We start with a 66-residue minibinder computed to sit on a bacterial cytidine deaminase, an enzyme that converts cytidine to uridine. Residues are numbered in order along each chain.

Target, cytidine deaminase: MNYRDGRHKQNEKTNPVKKINDDNNKTGDNDRNKVVIPEDALIRAAFKILPMAYAPYSHFHVGAALLGKSGNIYTGINIENASYTPTNCAERTAFFKAVSHGEKEFKAIAVCGGRDGIVDSYVFPCGVCRQVMREFCRPEDFIIYIAKSPKDYREYKLKELLPYGFGPEDLK

Binder, starting design: GLKEKIKRFKKIFKQYLLYVYEMDEEEYKKFVRENFKSIKDMVEWFKKEGYDRFFLRYVGELLKLQ

Computed backbone of the complex, before any changes:
């Protein structure tokens, strides 16, 4: 389910990414099927959801925006728990939302974060979130944007952030 | 304290306008000058943008200002 609110121009900015063709060809055998990732829109979506973070214990807010193969964007926030272990990271929240909507394949995620939601450093996914990415994403293809602003971000492939990761293919 | 909460709110408010509303510094300064007479007005505007109880709880004291 696409999240839509009616009071910002979120609908125009969150969803006006170019239609991304539903093309499973990831080998680059045909350049006309090349995936286009709207990193600017994706990063801004992460900043948009960031103030919604539920972080009453750490005060560290994280926002994430996950791009599905469909072209849909699924946002997530960290959702802390008093007993700590049930805490969900923003990235995992976004994946669970997307999977619940039937999304099966993913292209990229943007992440931003900081104390009280003030973003002044690059905030990397934790190990649990990198492992969740490994479950659903090809390490060679899935792109992670670590953003300080829409104009100041780092780009990584999942394999760079989780080398030698354990994946579904390791279970028969 | 309150002064620190005001300072942090202003940083978040600016970050939102610059990055989500795509304002530059001059547009931001003009927008703030023309639309808000007080920090309370800014907080109420931000609340109407959909940012309610979880975040605003940290700056909730600002809603008590006249």
């Amino acid at each position: 389910m696409n999240y839509r609110d009616g009071r910002h121009k979120q609908n125009e900015k969150t969803n006006p990414v170019k239609k991304i063709n539903d093309d499973n060809n990831k080998t680059g055998d045909n350049d006309r099927n090349k995936v286009v990732i709207p990193e600017d829109a994706l990063i801004r979506a992460a900043f948009k959801i960031l103030p919604m973070a539920y972080a009453p214990y750490s005060h560290f807010h994280v926002g994430a925006a996950l791009l599905g193969k469909s072209g849909n964007i699924y946002t997530g926030i960290n959702i802390e728990n008093a007993s700590y272990t049930p805490t969900n990271c923003a990235e995992r929240t976004a994946f669970f939302k997307a999977v619940s909507h039937g999304e099966k394949e993913f292209k990229a995620i943007a992440v931003c974060g900081g104390r009280d939601g003030i973003v002044d450093s690059y905030v990397f996914p934790c190990g649990v979130c990198r492992q969740v990415m490994r479950e659903f994403c090809r390490p060679e293809d899935f792109i992670i944007y670590i953003a300080k602003s829409p104009k100041d971000y780092r780009e990584y492939k999942l394999k760079e952030l989780l080398p030698y990761g354990f994946g579904p293919e390791d279970l028969k | 304290g309150l002064k620190e909460k005001i300072k942090r709110f202003k940083k978040i408010f600016k970050q939102y306008l610059l990055y989500v509303y795509e304002m530059d510094e001059e547009e931001y300064k003009k927008f703030v000058r023309e639309n808000f007479k007080s920090i309370k007005d800014m907080v109420e505007w931000f609340k109407k943008e959909g940012y309610d109880r979880f975040f605003l709880r940290y700056v909730g004291e600002l809603l008590k200002l006249q």

The binder met the target mainly through helix 1. Near its beginning, R8 formed a salt bridge with the target's D116 and lay against I118, which K11 and I12 also touched. Further along, the side chain of Q15 hydrogen-bonded to the backbone of target G117 and V119 and rested on F47. Y19 covered target F47, S149 and P150 while its own backbone bonded to R44, V20 lay on F47 and K48, and E22 leaned on R44. Helices 3 and 4 supplied a second patch: binder F46 and Y51 on target P51, with Y51 also reaching M52 and the backbone of K48, and F54 against target Y54. Y58, in a loop, touched target P56. This was our first working design. None of this has been tested at the bench: structures and effects alike are model predictions.

Step 1 made four changes: V20D and E22Q at the end of helix 1 and just beyond it, E49Y in helix 3, and Y58W in the loop after helix 4. Once all four were in the sequence, predicted affinity was much lower, and the working design stayed as it was. V20 had rested on target F47 and K48, E22 on R44 and Y58 on P56, while E49 had no steady contact. The model found no reliable placement for the variant, so there were no new contacts to compare. An acidic side chain facing the aromatic ring of F47 may have hurt, but the four changes cannot be separated.

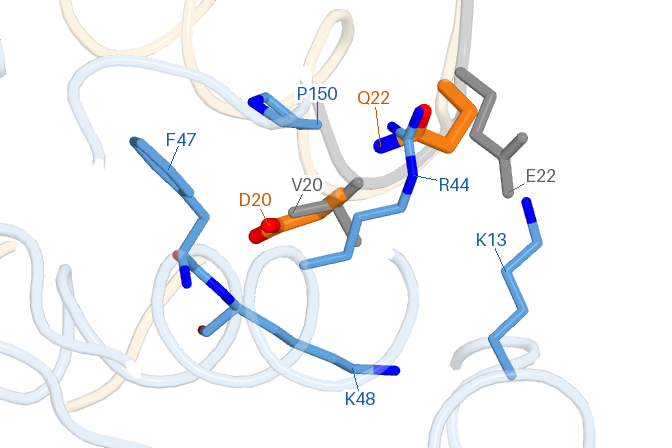
V20D and E22Q laid onto the earlier design's pose, with the old side chains gray, the new ones orange and target residues K13, R44, F47, K48 and P150 blue. Here and below, any dashes link polar atoms that lie close in one sampled model; the description keeps to bonds found in a majority of the models.

Step 2 changed Q15M in helix 1 and the binder's K48P in helix 3. We scored the pair; the predicted verdict was strongly detrimental, and neither was kept. Q15 had touched target F47 and V119 and hydrogen-bonded through its side chain to the backbone of G117 and V119. Binder K48 had no steady contact. Again no trustworthy pose emerged. Methionine cannot make the side-chain hydrogen bonds that glutamine made, which is a likely part of the loss, though K48P came along with it and may share the blame.

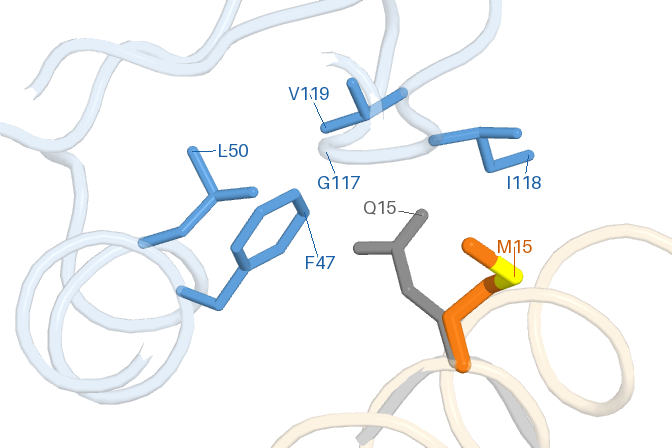
Q15M laid onto the earlier design's pose, near target residues F47, L50, G117, I118 and V119.

Step 3 changed I12L, in the middle of helix 1, and E22G, in the loop after it. Our model estimated that the pair boosted binding, and both changes entered the working design. Before, I12 touched target I118; afterward L12 lay against G117. E22 had leaned on R44, and G22 only grazed it. Elsewhere, the side chain of R8 gained a hydrogen bond to the backbone of target R115. That added bond may have helped, but the two changes were made together and neither can claim the gain.

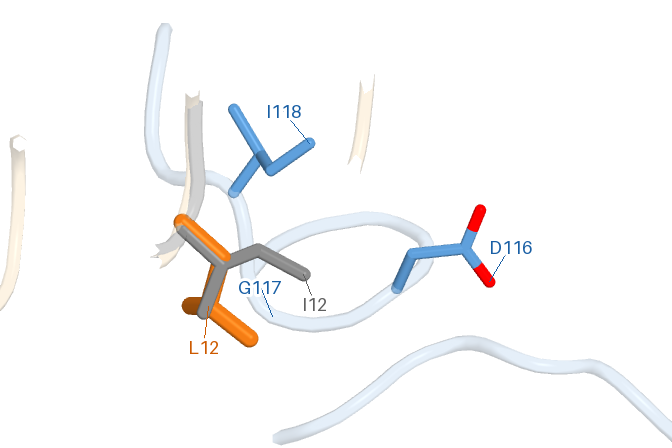
I12L beside target residues D116, G117 and I118.

Step 4 changed V43I in helix 3 and F54V in helix 4. With both in the sequence, predicted affinity was lower, so the working design was unchanged. Position 43 had no steady target contact before or after. F54 had lain against target Y54, whereas V54 moved to P51. The smaller side chain gave up an aromatic neighbor and found a proline instead; the contacts alone do not show why that should cost binding.

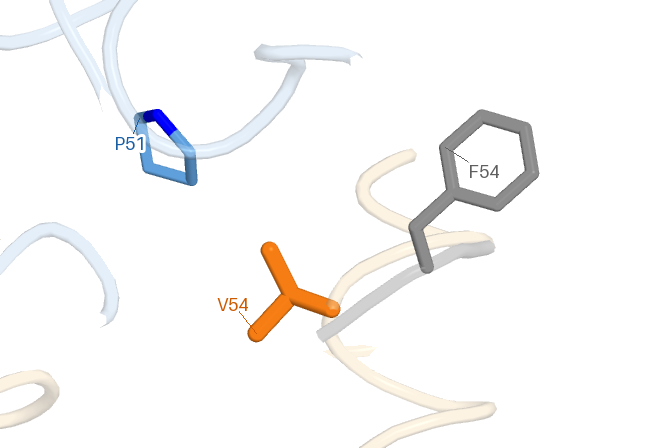
F54V near target residue P51, with the old binder laid onto the new pose.

Step 5 made one change, R8N, near the start of helix 1. Scored on its own, it drew a predicted verdict of detrimental, and R8 stayed. Arginine had combined a salt bridge to target D116, a side-chain hydrogen bond to the backbone of R115 and contact with I118. Asparagine kept only the contact with I118, and binder F54 also lost its hold on target Y54. Asparagine is short and uncharged, so it probably could not replace what arginine did here.

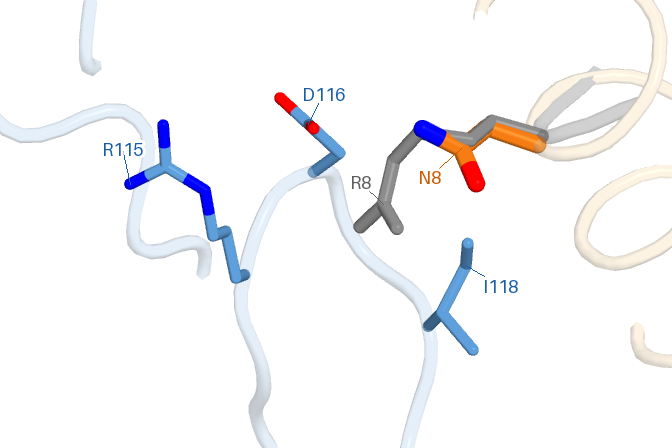
R8N beside target residues R115, D116 and I118.

Step 6 made four changes: Y19R in helix 1, G50L in the loop before helix 4, Y51W in helix 4 and R57K in the loop that follows it. Our model estimated that together they greatly diminished binding, and none was kept. Y19 had covered target F47, S149 and P150, with its backbone bonded to R44; Y51 had touched P51 and M52 and bonded to the backbone of K48. G50 and R57 made only glancing contact, with M52 and H59. The variant had no dependable pose. Arginine at 19 would bring positive charge toward target R44, one plausible source of trouble among the four.

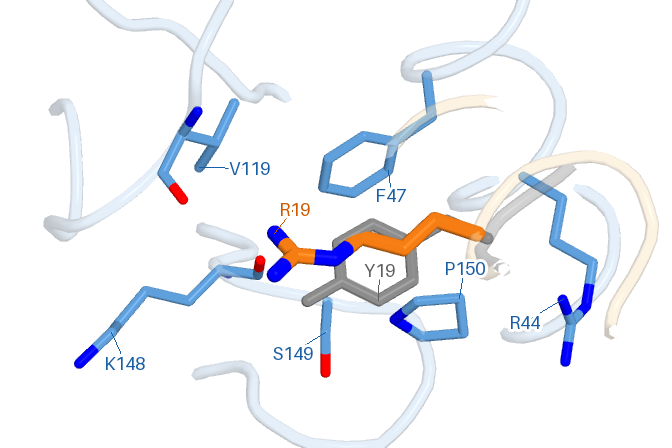
Y19R laid onto the earlier design's pose, near target residues R44, F47, V119, K148, S149 and P150.

Step 7 returned to position 8 with R8W alone. Once it was in the sequence, predicted affinity was about the same, and the working design kept its arginine. The salt bridge to target D116 and the bond to R115 disappeared. In their place the tryptophan side chain hydrogen-bonded to the backbone of D116 and lay against D116 and I118, as the binder shifted slightly in its pose. A large aromatic side chain with one polar group may have made up for the lost charge.

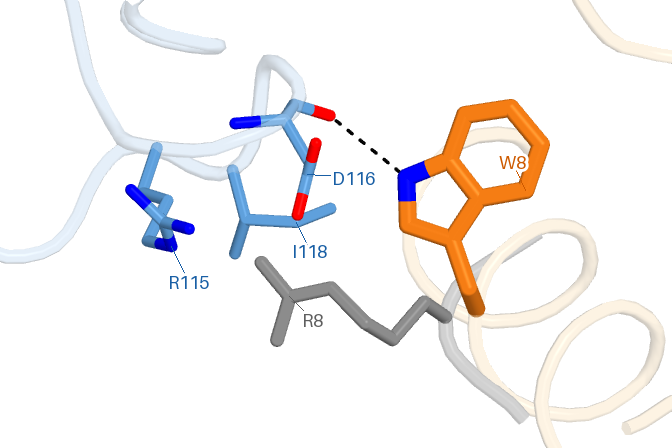
R8W beside target residues R115, D116 and I118.

Step 8 paired R8W with L63K, in helix 5. Scored together, they earned a predicted verdict of inconsequential, and neither was carried forward. W8 made the same contacts with target D116 and I118 as in the previous step. Position 63 had no steady contact with either residue. The pose moved again, and L12 lost G117 while F54 lost target Y54. The contacts do not explain why those losses left the prediction level.

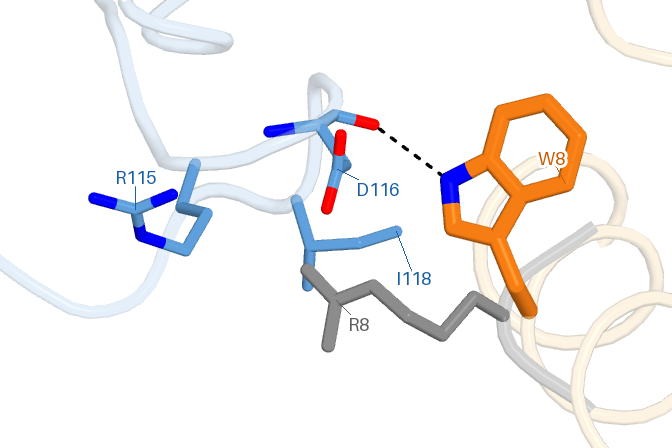
R8W, from the variant that also carried L63K, beside target residues R115, D116 and I118.

Step 9 made four changes: R8K, F46L in helix 3, F55L in helix 4 and G60E in helix 5. Our model estimated that the set diminished binding, and the working design stood. K8 kept the salt bridge with target D116 and the contact with I118 but lost the bond to R115. L46 no longer reached P51, and L55 only grazed it. G60 had no steady contact in either form. The pose shifted: L18's backbone bonded to R44, F54 moved to M52 and Y58 to H61, but Y51 came away from P51 and M52. Leucine's smaller bulk at 46 may have loosened the patch around P51, although the set was not taken apart.

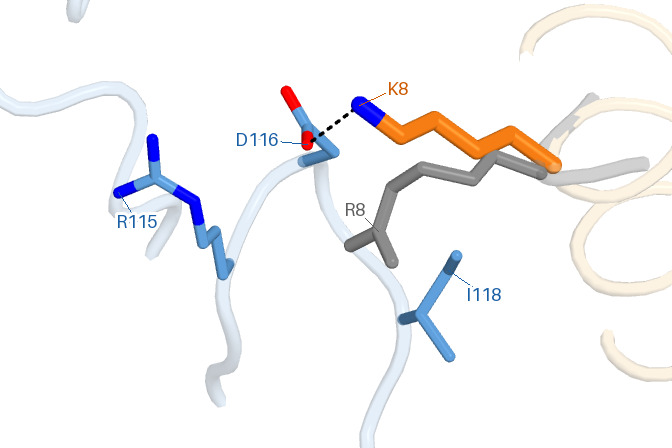
R8K beside target residues R115, D116 and I118.

Step 10 also made four changes: R8W, Y21L in helix 1, and F54V and L56E in helix 4. With these in the sequence, predicted affinity was higher, and all four joined the working design. W8 hydrogen-bonded to the backbone of target D116 and lay on I118. V54 left target Y54 and settled on P51 and M52. Positions 21 and 56 had no steady contact. L18's backbone gained a bond to R44, and L12 let go of G117. A compact, greasy valine may suit P51 and M52, but F54V had appeared in a weaker pair earlier, so the gain belongs to the combination.

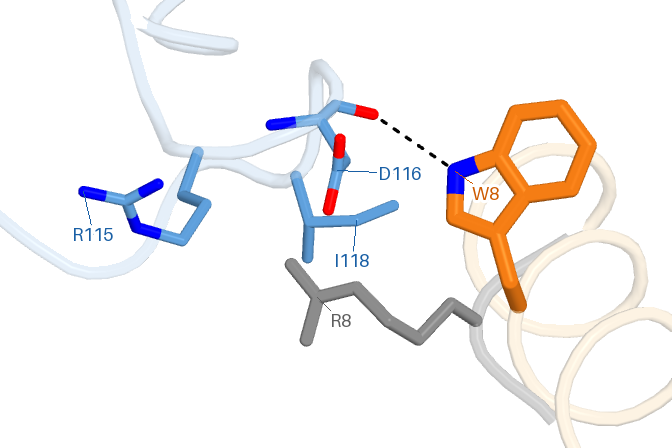
R8W beside target residues R115, D116 and I118.

Step 11 changed Y51H and V54I, both in helix 4. We scored the pair, and the predicted verdict was detrimental; Y51 and V54 remained. Y51 had touched target P51 and M52 and bonded to the backbone of K48, but H51 kept only P51. I54 still lay on P51 but traded M52 for H61, and the pose shifted. Histidine is smaller than tyrosine, which may be why it covered less, though I54 changed its contacts too.

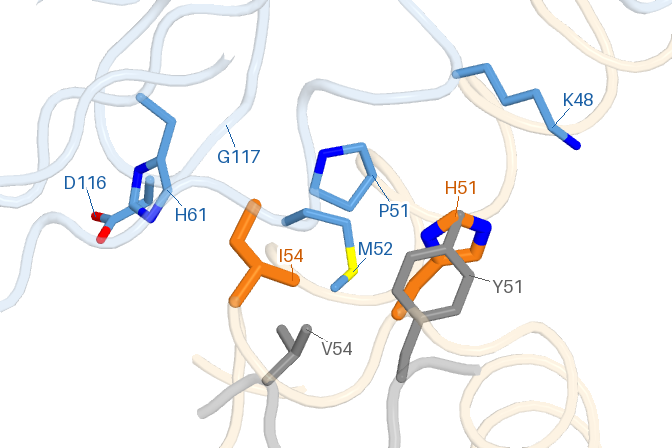
V54I and Y51H near target residues K48, P51, M52, H61, D116 and G117.

Step 12 made four changes: L12Q and L18I in helix 1, G22L in the loop after it and V54E in helix 4. Our model estimated that they greatly diminished binding, and the working design was left alone. By now L12 rested on target P51 and I118, V54 on P51 and M52, and L18's backbone bonded to R44, while G22 grazed R44. No credible pose was found for the variant. Polar glutamine and charged glutamate would both face largely greasy side chains, a reasonable suspect though not an isolated one.

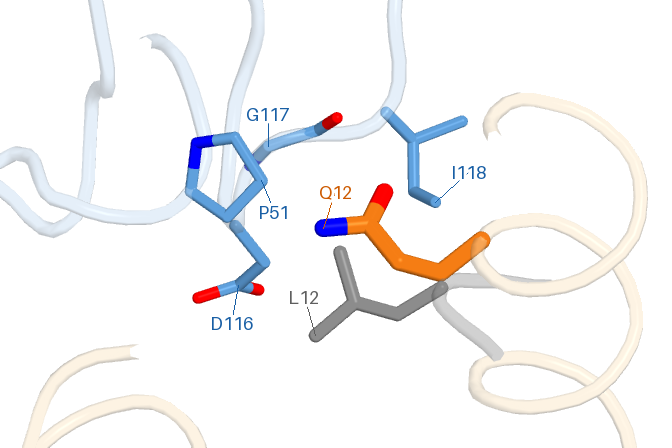
L12Q near target residues P51, D116, G117 and I118.

Step 13 changed L12M and V20D, both in helix 1. Once both were in the sequence, predicted affinity was much lower, and neither was kept. L12 had lain on target P51 and I118, V20 on F47 and K48; the variant could not be placed with confidence. Methionine is still greasy, so the charge that V20D brings beside F47 is the likelier problem, but this pair does not prove it.

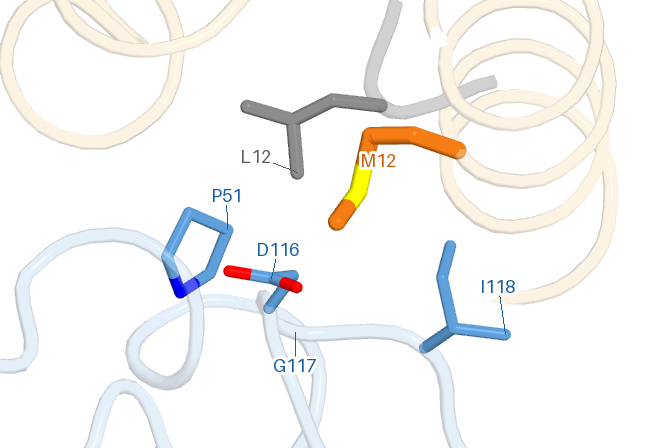
L12M near target residues P51, D116, G117 and I118.

Step 14 made a single change, L63K in helix 5. Scored alone, it was predicted to be beneficial, and it entered the working design. Neither leucine nor lysine had a steady target contact, though the pose shifted. The contacts offer no explanation, and the same change had made no clear difference beside R8W on an earlier working design. Its value may depend on the surrounding sequence.

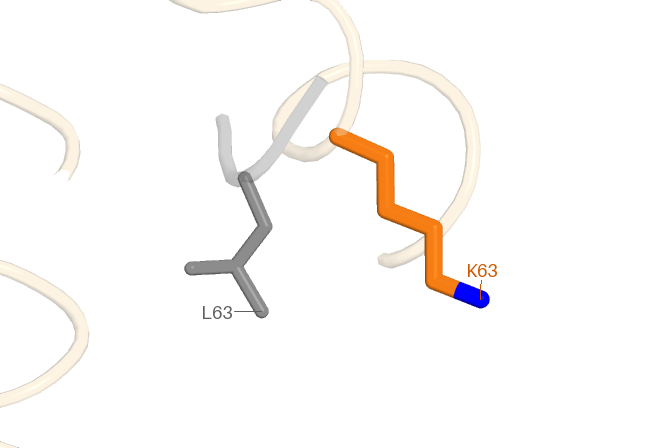
L63K with the old binder laid onto the new pose; no target residue is close enough to be drawn.

Step 15 changed L12F and Q15R in helix 1. Our model estimated that the pair greatly diminished binding, so L12 and Q15 stayed. F12 kept target P51 and I118 and added G117. R15 held its bond to the backbone of V119 and formed a salt bridge with D120, but lost F47 and the bond to G117. Y58 gained a hydrogen bond to D116 as the pose moved. The new contacts evidently did not rescue the prediction; the larger side chains may have disturbed a close fit.

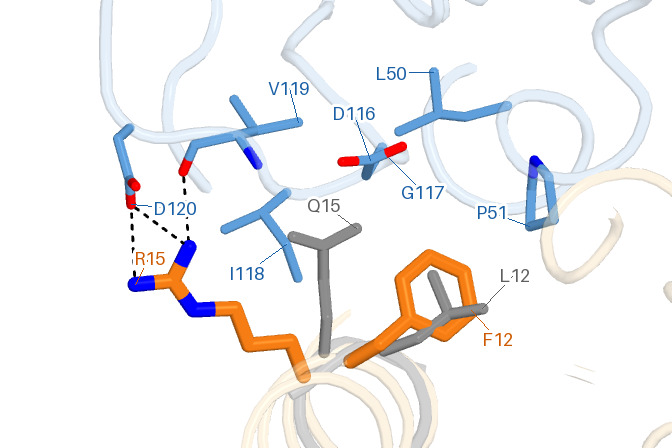
Q15R and L12F near target residues L50, P51, D116, G117, I118, V119 and D120.

Step 16 made four changes: K11D and Y19W in helix 1, and Y51R and V54L in helix 4. With them in the sequence, predicted affinity was much lower, and the working design held. K11 had touched target I118, Y19 had covered F47, S149 and P150, Y51 had joined P51, M52 and K48, and V54 had rested on P51. The variant gave no reliable pose. Y51R would add positive charge near target K48, perhaps part of the cost, but the group offers no way to divide it.

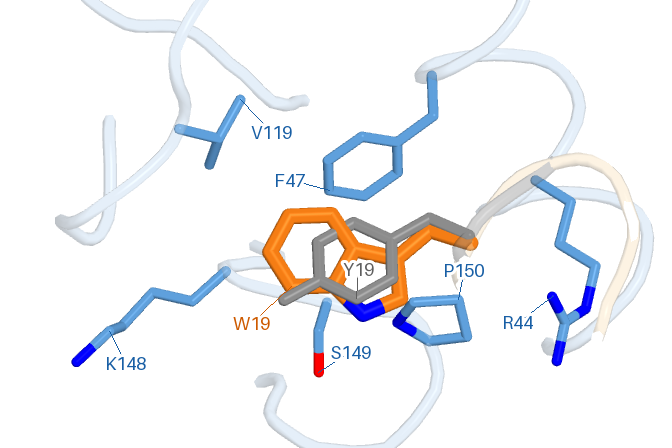
Y19W near target residues R44, F47, V119, K148, S149 and P150.

Step 17 tried V43I, in helix 3, by itself. The predicted verdict was inconsequential, and V43 stayed. Neither side chain had a steady target contact, which fits a neutral result. It also suggests that V43I was not the main problem when it was paired with F54V, though the working design had changed since then.

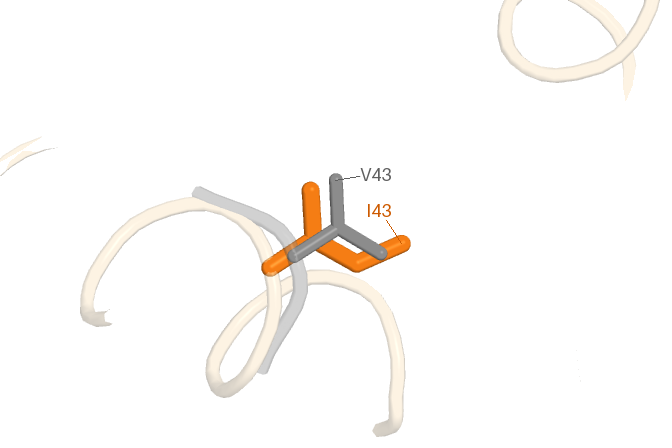
V43I, with no target residue close enough to be drawn.

Step 18 made four changes: W8L in helix 1, Y58E in the loop before helix 5, V59I in helix 5 and Q66N at the chain's end. Our model estimated that the set diminished binding, and none was adopted. L8 still touched target D116 and I118 but lost tryptophan's bond to the backbone of D116. E58 reached H61, yet its negative charge sat close to that of D116, a likely penalty. L12 moved from P51 to G117. Positions 59 and 66 had no steady contact.

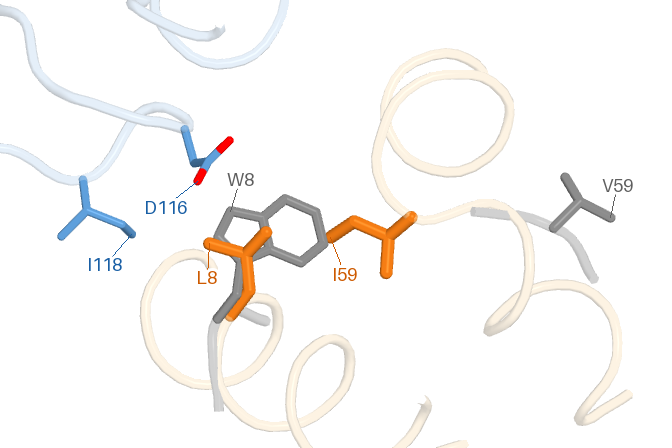
W8L and V59I near target residues D116 and I118.

Step 19 made four changes: W8F, K11L and L18I in helix 1, and Y51K in helix 4. Once they were in the sequence, predicted affinity was much lower, and the working design was kept. F8 touched target D116 and I118 without the former hydrogen bond. L11 only grazed I118, and I18 lost its backbone bond to R44. K51 kept all of tyrosine's listed contacts, with P51, M52 and the backbone of K48. L12 moved from P51 to G117, while R53 reached target Y54 and V54's backbone bonded to that of P51. Weaker contacts along helix 1 may account for some of the drop.

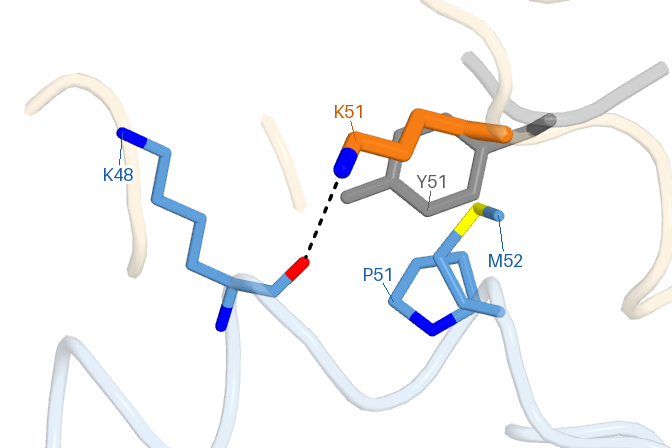
Y51K near target residues K48, P51 and M52, with the old binder laid onto the new pose.

That left the working design from step 14 as the best of the series, predicted to bind far better than the start. It carries R8W, I12L, Y21L, E22G, F54V, L56E and L63K.

Final design: GLKEKIKWFKKLFKQYLLYVLGMDEEEYKKFVRENFKSIKDMVEWFKKEGYDRVFERYVGELKKLQ

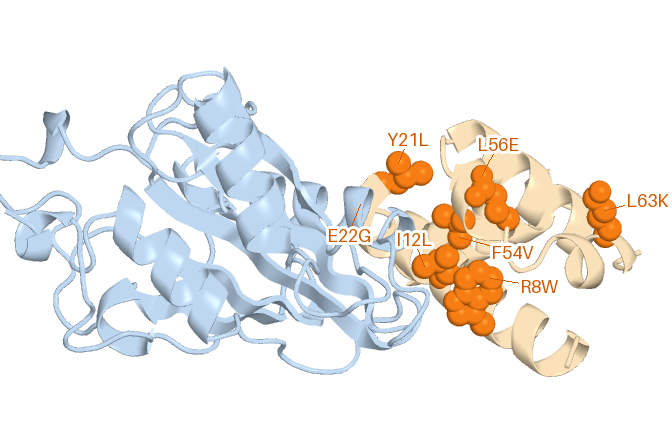
The whole final complex, with the target pale blue, the binder pale orange and the side chains that differ from the start shown as orange spheres.

What, then, do the predictions favor against this target? They favor a helix 1 that fits closely along F47, K48 and the loop from D116 to V119. Position 8 should be able to engage D116: arginine and tryptophan performed alike when swapped alone, while asparagine was worse. Lysine, leucine and phenylalanine appeared only in weaker groups. At position 12, leucine facing P51 and I118 is the safe choice, since glutamine, methionine and phenylalanine all came in groups that fell sharply. Position 15 favors glutamine, whose side chain bonds to the backbone of G117 and V119; both replacements were in much weaker pairs. Position 19 favors tyrosine over F47, S149 and P150, and position 20 a small greasy residue such as valine, with aspartate best avoided. Keeping K11 on I118 and L18's backbone bonded to R44 also looks sensible, though neither was tested alone.

On helix 4, tyrosine at 51 is favored for joining P51, M52 and the backbone of K48. Histidine, tryptophan, arginine and lysine all came in losing groups, and lysine did so even with the contacts preserved. Position 54 seems to want a compact greasy side chain against P51, and valine is the one that was carried forward; a charge there is a poor bet. Near D116, avoid adding negative charge. Finally, positions away from the interface still deserve attention: L63K was predicted to help without touching the target, while V43I did nothing clear. Where changes traveled together, treat these preferences as leads to test one at a time.